# A nanobody interface with a Mycobacteroides DUF1643 protein

The starting design was a 116-residue nanobody that lay against its target, a DUF1643 domain-containing protein from Mycobacteroides, using all three CDR loops and part of its framework.

Target sequence: MTMPLFDTAPMHPPAALSPCGTYRYTLPRGPWDASLPVLGWHLLNPSRATTEIDDATSIRIVNFSKDLGFGAALITNPFAYRATDPKDLAAAAAAGIDVIGPDNDREISVGTACAVTVLGWGSQGVRYPGRIAQVLQLLLEGCRQRGTALAVLGWTNSGHPRHPLYMPKNSTLSIYRPGGRAAPDALWQNLIGAHV

Starting design: EVQLQASGGGLVQAGGSLRLSCAASRSISSFFITGWYRQAPGKQRELVASIFNDGTTNYPDSVKGRFAISRDNAENTVYLQMNSLKPEDTAVYYCNTIVQRRGSFWGQGTQVTVSS

Predicted complex (target, then binder):
């Protein structure tokens, strides 16, 4: 058995769910090739996919990750609350439900061990500027510590990273750097204010 | 297919320097990410330096300030300059590149041994 070449941290089961099932913190896929790096994906909130069941997003993530030259994928989200419809996430948040999840920040930070993490929460990010700033800080600090990186497939008109479902199959990654041309003004201003 | 040839390892005293080379069989201008990794006996491979297609570089805290990655497009070679070496840096060093839409490719390892 070939030892994995990349540290995927042995601390997580295939899908890291809360005991009550309300939250999904991570969803790993693969490895289809344990000799290749892991590609992280930071989306918005869990979809219907589980360890055993794929949905359109998870299938797209696997296909993108393979085509881009990676050997496994790991999905994390700003919100770990399991909702199949973005409207349900917003309704739960408005009702005072904890849509982040008590372990989510830790799982996001651990996930920065992936060689690259692709941001992909889409235009819905405009609704959650505070949480987006928090996760961006978590991701940047984790990547700084490990020498790993953040990337995007593209940007929405509102300046948020596009979700992989809405990107052409032949899309390529661009490295995300605070203050670079790819950074939206709002995200850039938060980072400049916090860390010049 | 991209072939990578890593070289430049050897035995060095603590505090010394080495320069590793990763020569590519194709133009490195298309490389999305090129990284140097090391693997000590009984440990998993760890990233120690990366250089991205936009020219920026990243390092984990354990080597920051001591290691420098660079590239020479004319020679199709990526380098790792290792300074202030410590016995803890002893490992087999590998280079890797990701070429989007073509795959990820590894070089053979080159042994670095830092004696106290």
């Amino acid at each position: 058995m070939t030892m994995p070449l990349f540290d995927t941290a042995p601390m997580h089961p295939p899908a890291a769910l809360s005991p009550c099932g309300t939250y999904r913190y991570t969803l790993p896929r693969g490895p289809w090739d344990a000799s290749l790096p892991v590609l992280g994906w930071h989306l918005l909130n869990p979809s219907r996919a589980t360890t055993e069941i794929d949905d359109a997003t998870s299938i797209r993530i696997v296909n993108f990750s393979k085509d881009l030259g990676f050997g496994a994928a790991l999905i994390t989200n700003p919100f770990a609350y399991r909702a199949t419809d973005p409207k349900d996430l917003a309704a739960a948040a408005a009702a005072g439900i904890d849509v982040i999840g008590p372990d989510n920040d830790r799982e996001i930070s651990v996930g920065t061990a992936c060689a690259v993490t692709v941001l992909g929460w889409g235009s819905q990010g405009v609704r959650y500027p505070g949480r987006i700033a928090q996760v961006l800080q978590l991701l940047l600090e984790g990547c700084r510590q490990r020498g790993t990186a953040l990337a995007v497939l593209g940007w929405t008109n509102s300046g948020h990273p596009r979700h992989p479902l809405y990107m052409p199959k032949n899309s390529t990654l661009s490295i995300y750097r605070p203050g670079g041309r790819a950074a939206p003004d709002a995200l850039w201003q938060n980072l400049i204010g916090a860390h010049v | 297919e991209v072939q990578l040839q890593a070289s430049g390892g050897g035995l060095v005293q603590a505090g010394g320097s080495l320069r590793l080379s990763c020569a590519a069989s194709r133009s490195i201008s298309s490389f999305f990410i090129t990284g140097w990794y090391r693997q000590a006996p009984g440990k998993q491979r760890e990233l120690v330096a990366s250089i991205f297609n936009d020219g920026t570089t990243n390092y984990p805290d354990s080597v920051k300030g001591r290691f420098a990655i660079s590239r020479d497009n004319a020679e199709n070679t990526v380098y790792l300059q290792m300074n202030s070496l410590k016995p803890e840096d002893t490992a087999v060093y590998y280079c890797n590149t990701i070429v989007q839409r073509r795959g990820s490719f590894w070089g053979q390892g080159t042994q670095v041994t830092v004696s106290s």

Numbering runs sequentially along each chain, not by an antibody scheme. Phe32 of CDR1 and Phe52 of CDR2 covered a hydrophobic patch formed by target Ala149, Leu173 and Ile175. In CDR3, Ile98 rested on target Phe70, while Gln100 and Arg101 hydrogen-bonded to the target's backbone. The framework met the target's N-terminal loop around Leu5 and Phe6.

All structures and binding effects described here were computed and would need to be confirmed by experiment.

## CDR3 and the surface around target Leu173

The swap G103A was predicted to be harmful. Glycine and alanine alike only grazed target Gly69. Elsewhere, binder Asp54 lost its salt bridge to target Arg177, but the contacts gave no clear explanation, and the starting design remained the current lead.

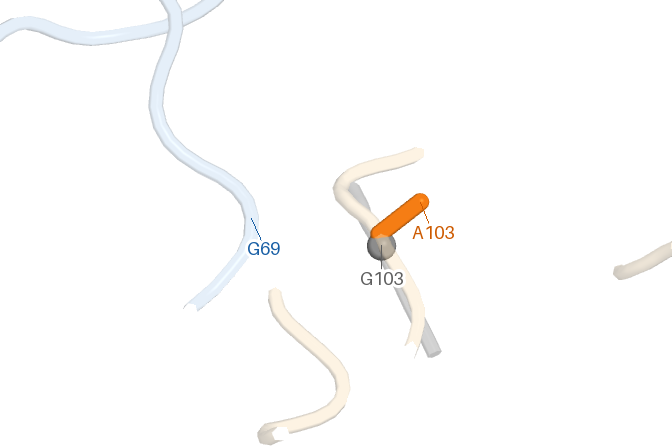
G103A beside target Gly69, with the old side chain in gray, the new in orange and target residues in blue. Only one of the repeated predictions is pictured each time, with dashes for its possible hydrogen bonds; the discussion ignores those that don't recur across predictions.

Together, Q100R and R101S were predicted to destabilize the complex severely. Gln100 had lain against target Leu68, Thr172 and Leu173, hydrogen-bonding to the Leu173 backbone. Arg101 had bonded to the backbones of target Asp67 and Lys169 and leaned on Asn170 and Thr172. The variant could not be placed reliably, and the two effects could not be separated.

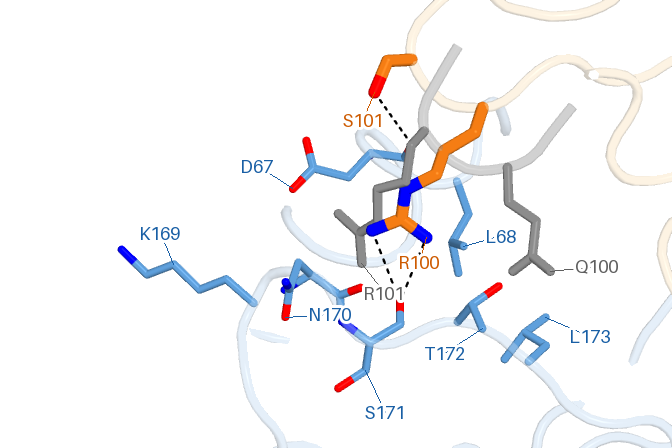
Q100R and R101S with target Asp67, Leu68 and the stretch from Lys169 to Leu173.

Predicted binding was also greatly reduced by Q100D alone, which left no dependable binding geometry. Aspartate is shorter than glutamine, charged, and lacks its amide hydrogen-bond donor, so it probably suited the site between target Leu68 and Leu173 poorly.

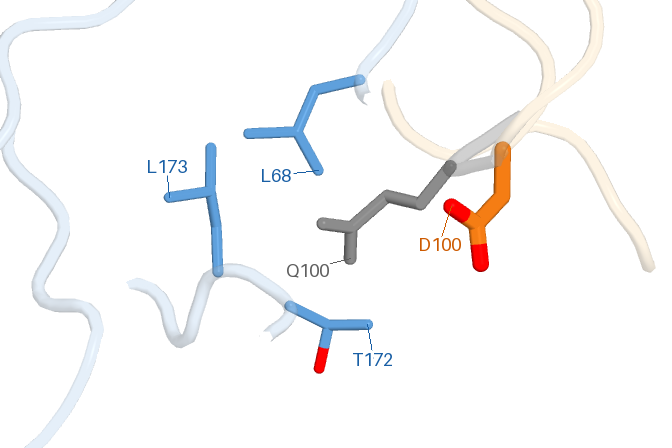
Q100D among target Leu68, Thr172 and Leu173.

In CDR1, F32D was expected to hurt badly. The phenyl ring had covered target Leu173 and Ile175, and with aspartate no convincing complex emerged. Placing a carboxylate against these aliphatic side chains would probably strip it of water without supplying a polar partner.

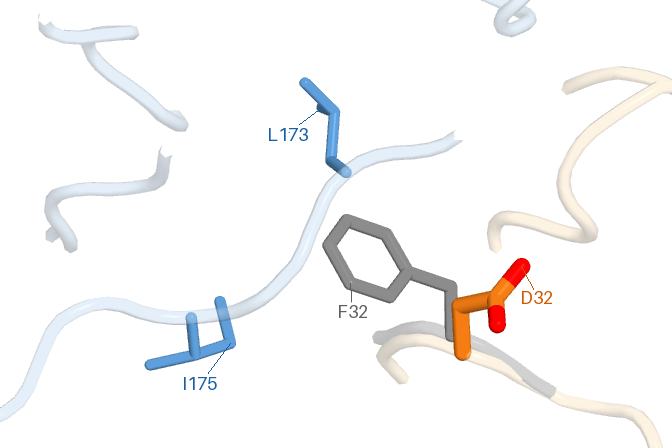
F32D near target Leu173 and Ile175, with the variant laid onto the earlier design's pose.

## CDR2 and its neighboring loops

A design combining Y59H in CDR2 with V99I in CDR3 improved predicted binding and became the current lead. Histidine, like tyrosine, only brushed target Arg144 and Gly147. Isoleucine just reached target Leu68, where valine had made no consistent contact. Binder Asn58 also gained a hydrogen bond to the backbone of target Cys143, so the benefit may have been indirect, and neither swap could be credited alone.

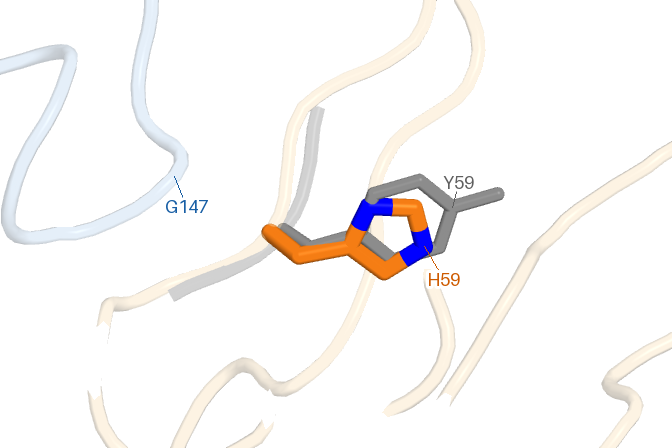
Y59H next to target Gly147.

Added to this lead, I33W and N58Q were predicted to destabilize the complex. Ile33 of CDR1 had nestled against target Val116 and Ile175, whereas tryptophan merely skimmed Pro37 and Ala115, perhaps being too bulky for the same space. Gln58 stayed against target Gly147 but lacked asparagine's hydrogen bonds to the Cys143 and Thr148 backbones. Binder Leu47 also parted from target Gly147.

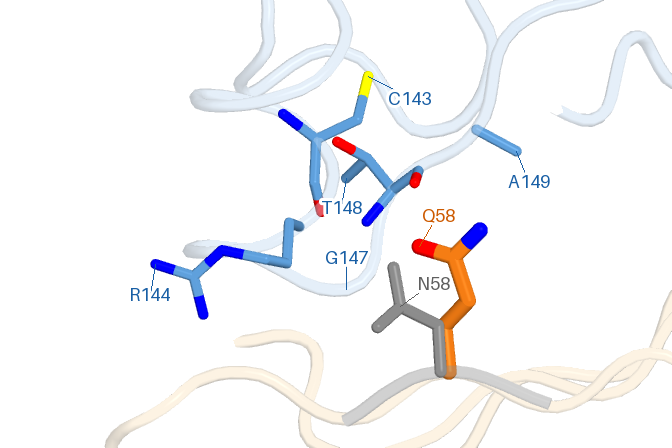
N58Q with target Cys143, Arg144, Gly147, Thr148 and Ala149.

The pair F32Y and R101K was predicted to be very harmful, and the model gave no trustworthy placement. Tyrosine added a hydroxyl to the ring that had covered target Leu173 and Ile175. In the current lead, Arg101 formed a salt bridge with target Asp67 and bonded to the backbones of Asp67, Lys169 and Ser171. Lysine kept the charge but not the branched guanidinium group. Either change could have been responsible.

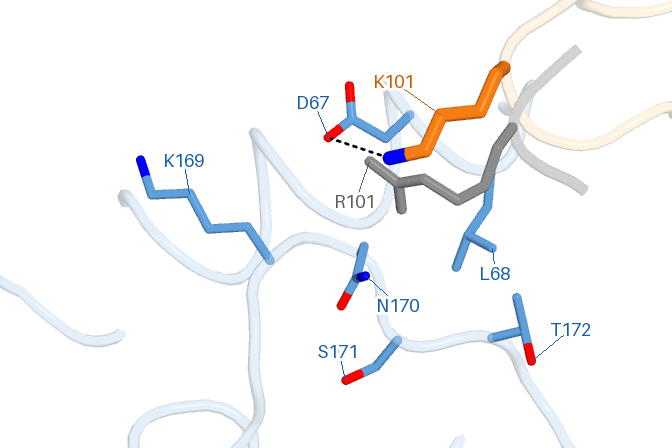
R101K with target Asp67, Leu68 and Lys169 through Thr172.

With I33L and D54Y, predicted binding fell sharply. Leu33 lay on target Pro37 instead of Val116 and Ile175. Tyr54 exchanged the salt bridge to target Arg177 for packing against it and a hydrogen bond to the Gly147 backbone. The whole nanobody shifted, and its Phe32 left target Leu173 for Val116, suggesting that the new contacts did not repay the disturbance.

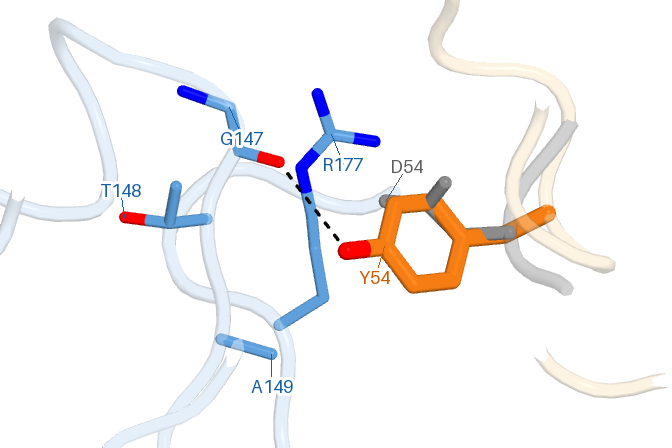
D54Y with target Gly147, Thr148, Ala149 and Arg177, the old binder laid onto the new pose.

F52Y left predicted binding essentially unchanged and was not kept. The CDR2 ring still covered target Ala149 and Ile175, and tyrosine added a hydrogen bond to the Gly147 backbone. Such a bond may only replace one that was made to water.

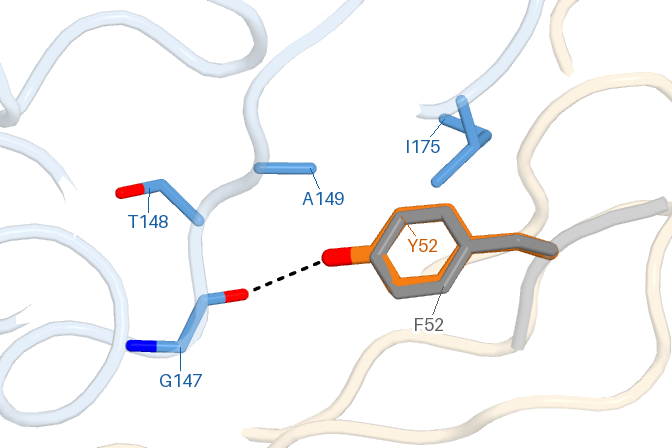
F52Y against target Gly147, Thr148, Ala149 and Ile175.

## CDR3 and the surface around target Leu68 and Gly69

S104R was expected to hurt considerably. Serine had sat lightly by target Leu36, Pro37 and Gly69, whereas arginine pressed on Leu36 and bonded to the Ser35 backbone. The nanobody moved, and its Asn58, Pro60 and Asp61 lost contacts with target Cys143, Arg146 and Gln145, respectively. Accommodating the long side chain apparently came at the expense of another part of the interface.

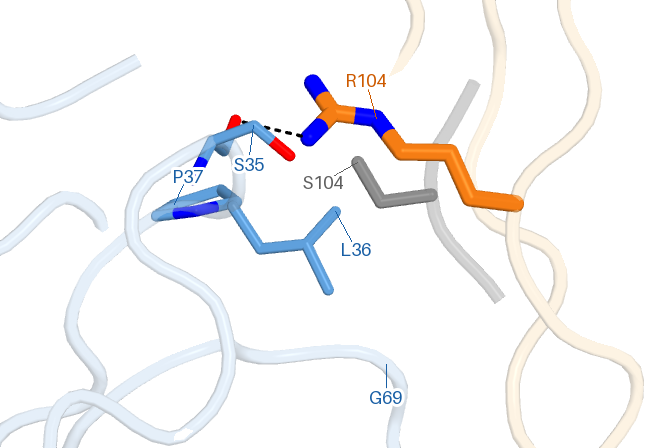
S104R with target Ser35, Leu36, Pro37 and Gly69.

The combination of N58Q and G103S was predicted to be harmless, and the current lead stood. Here Gln58 preserved asparagine's contacts with target Cys143, Gly147 and Thr148 and added a hydrogen bond to Arg177. Ser103 grazed target Leu36 as well as Gly69, while binder Ser104 gained a backbone bond to Gly69. Binder Asp54 again lost its salt bridge, which suggested that it was dispensable. The result also cast suspicion on tryptophan in the earlier I33W and N58Q design, without isolating it.

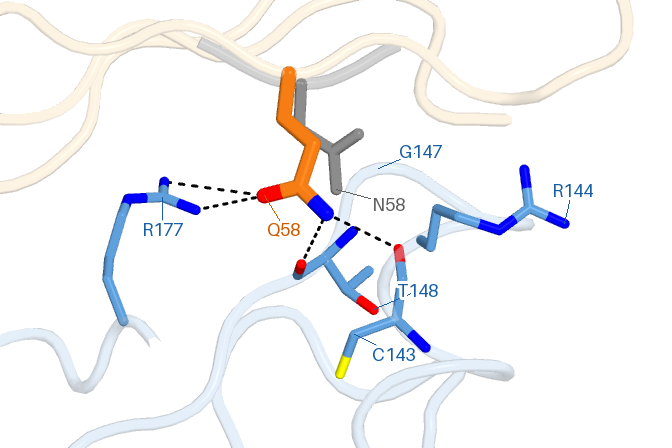
N58Q with target Cys143, Arg144, Gly147, Thr148 and Arg177.

H59Y with Q100K was predicted to destabilize the complex greatly, leaving its geometry uncertain. His59 had scarcely touched the target, and tyrosine had been accommodated there at the start. The likelier cause was therefore the loss of Gln100 from target Leu68, Thr172 and Leu173, consistent with the other designs that put a charge at this position.

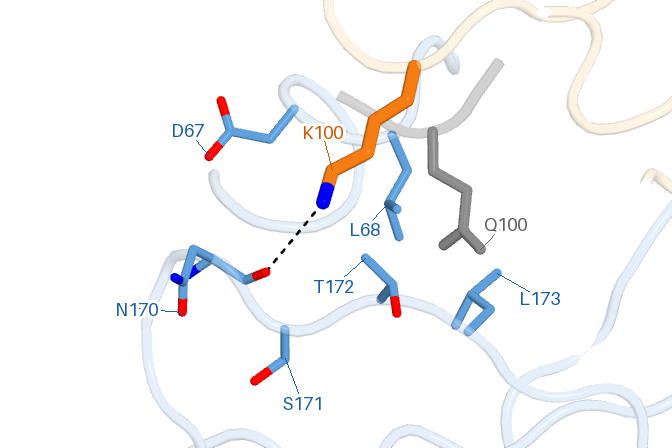
Q100K with target Asp67, Leu68 and Asn170 through Leu173.

## The hydrophobic surface and its margins

The single swap I33M was expected to help, and this design became the current lead. Isoleucine had packed against target Val116 and Ile175, yet methionine only brushed Val116. Around it, binder Phe52 gained contact with target Val116, binder Pro60 with target Gly147, and binder Gln44 bonded to the backbone of target Phe6. Other contacts with target Gly147 and Cys143 disappeared. A flexible, unbranched side chain may have let its neighbors settle, though the contacts alone did not establish this.

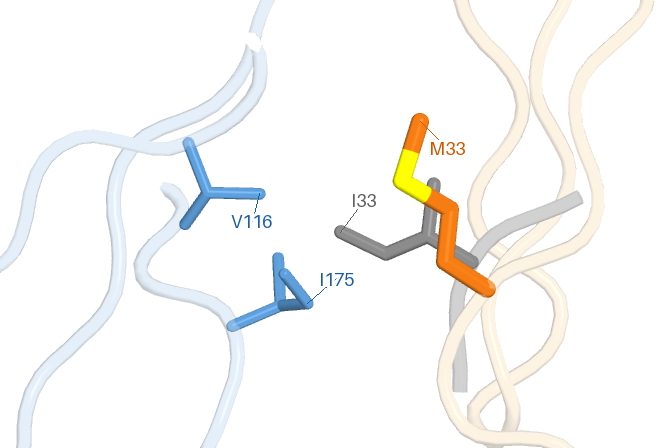
I33M beside target Val116 and Ile175.

Restoring two original residues with H59Y and I99V left predicted binding about the same. Position 59 stayed in marginal contact near target Arg144 and Gly147, and neither residue at 99 engaged the target steadily. With Met33 present, the earlier pair seemed to matter little, although the current lead retained His59 and Ile99.

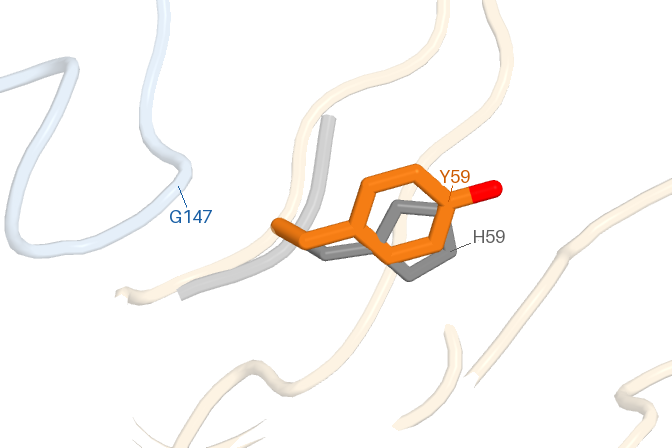
H59Y next to target Gly147.

F52P was predicted to be neutral and was not adopted. Phenylalanine had spanned target Val116, Ala149 and Ile175, while proline reached only Ile175. Neighbors may have compensated: binder Met33 closed onto target Val116, binder Asp54 onto target Ile175, and binder Ser50 bonded to the backbone of target Gly147.

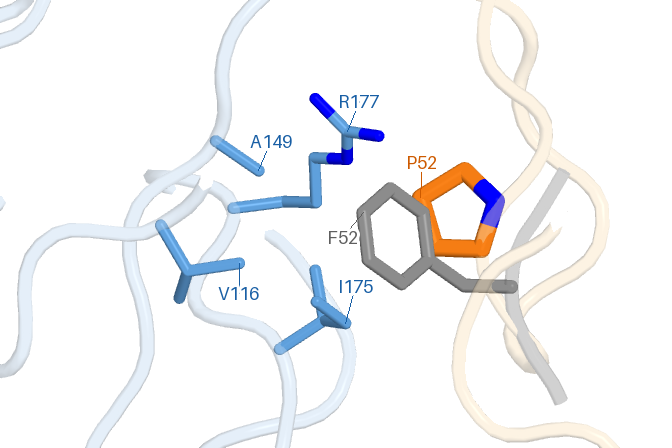
F52P with target Val116, Ala149, Ile175 and Arg177.

D54M together with I98F reduced predicted binding drastically, and no reliable arrangement was found. By then Asp54 only skirted target Ile175, whereas Ile98 sat against target Phe70. Crowding by the larger ring at 98 was a plausible cause, but neither swap was tested alone.

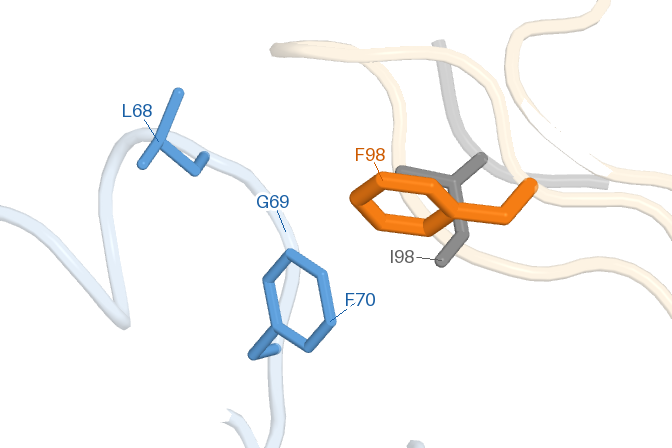
I98F with target Leu68, Gly69 and Phe70.

## The interface as a whole

The best design carried I33M, Y59H and V99I. Its predicted binding was much improved over the start, and its interface was modelled with confidence.

Final design: EVQLQASGGGLVQAGGSLRLSCAASRSISSFFMTGWYRQAPGKQRELVASIFNDGTTNHPDSVKGRFAISRDNAENTVYLQMNSLKPEDTAVYYCNTIIQRRGSFWGQGTQVTVSS

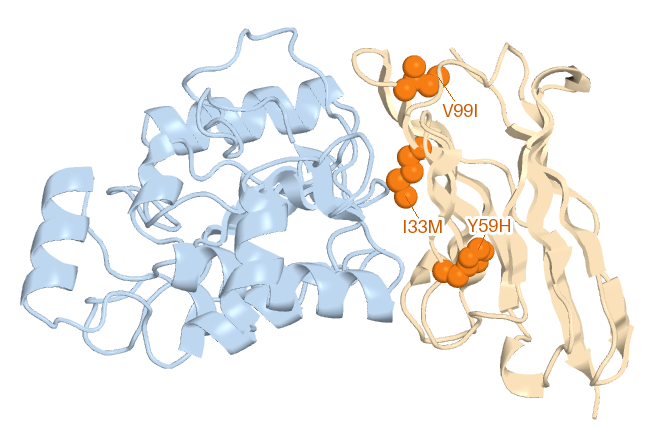
The final complex, with the target in pale blue, the binder in pale orange and the side chains changed by I33M, Y59H and V99I as orange spheres.

For this target, the predictions favored a hydrophobic ring at binder position 32, over target Leu173 and Ile175, and a neutral glutamine at 100, bonded to the target's backbone. Evidence from paired swaps also supported keeping Arg101 by target Asp67 and Ile98 on target Phe70. Framework Tyr37, Gln44, Arg45 and Trp106 held the target's N-terminal loop but were never varied.

Methionine was preferred at binder position 33, while position 52 accepted phenylalanine, tyrosine or proline, and the small changes at 59 and 99 mattered little once Met33 was present. The predictions disfavored aspartate at 32, either charge at 100, alanine at 103 and arginine at 104, and gave no reward for new local contacts that came with a displaced nanobody.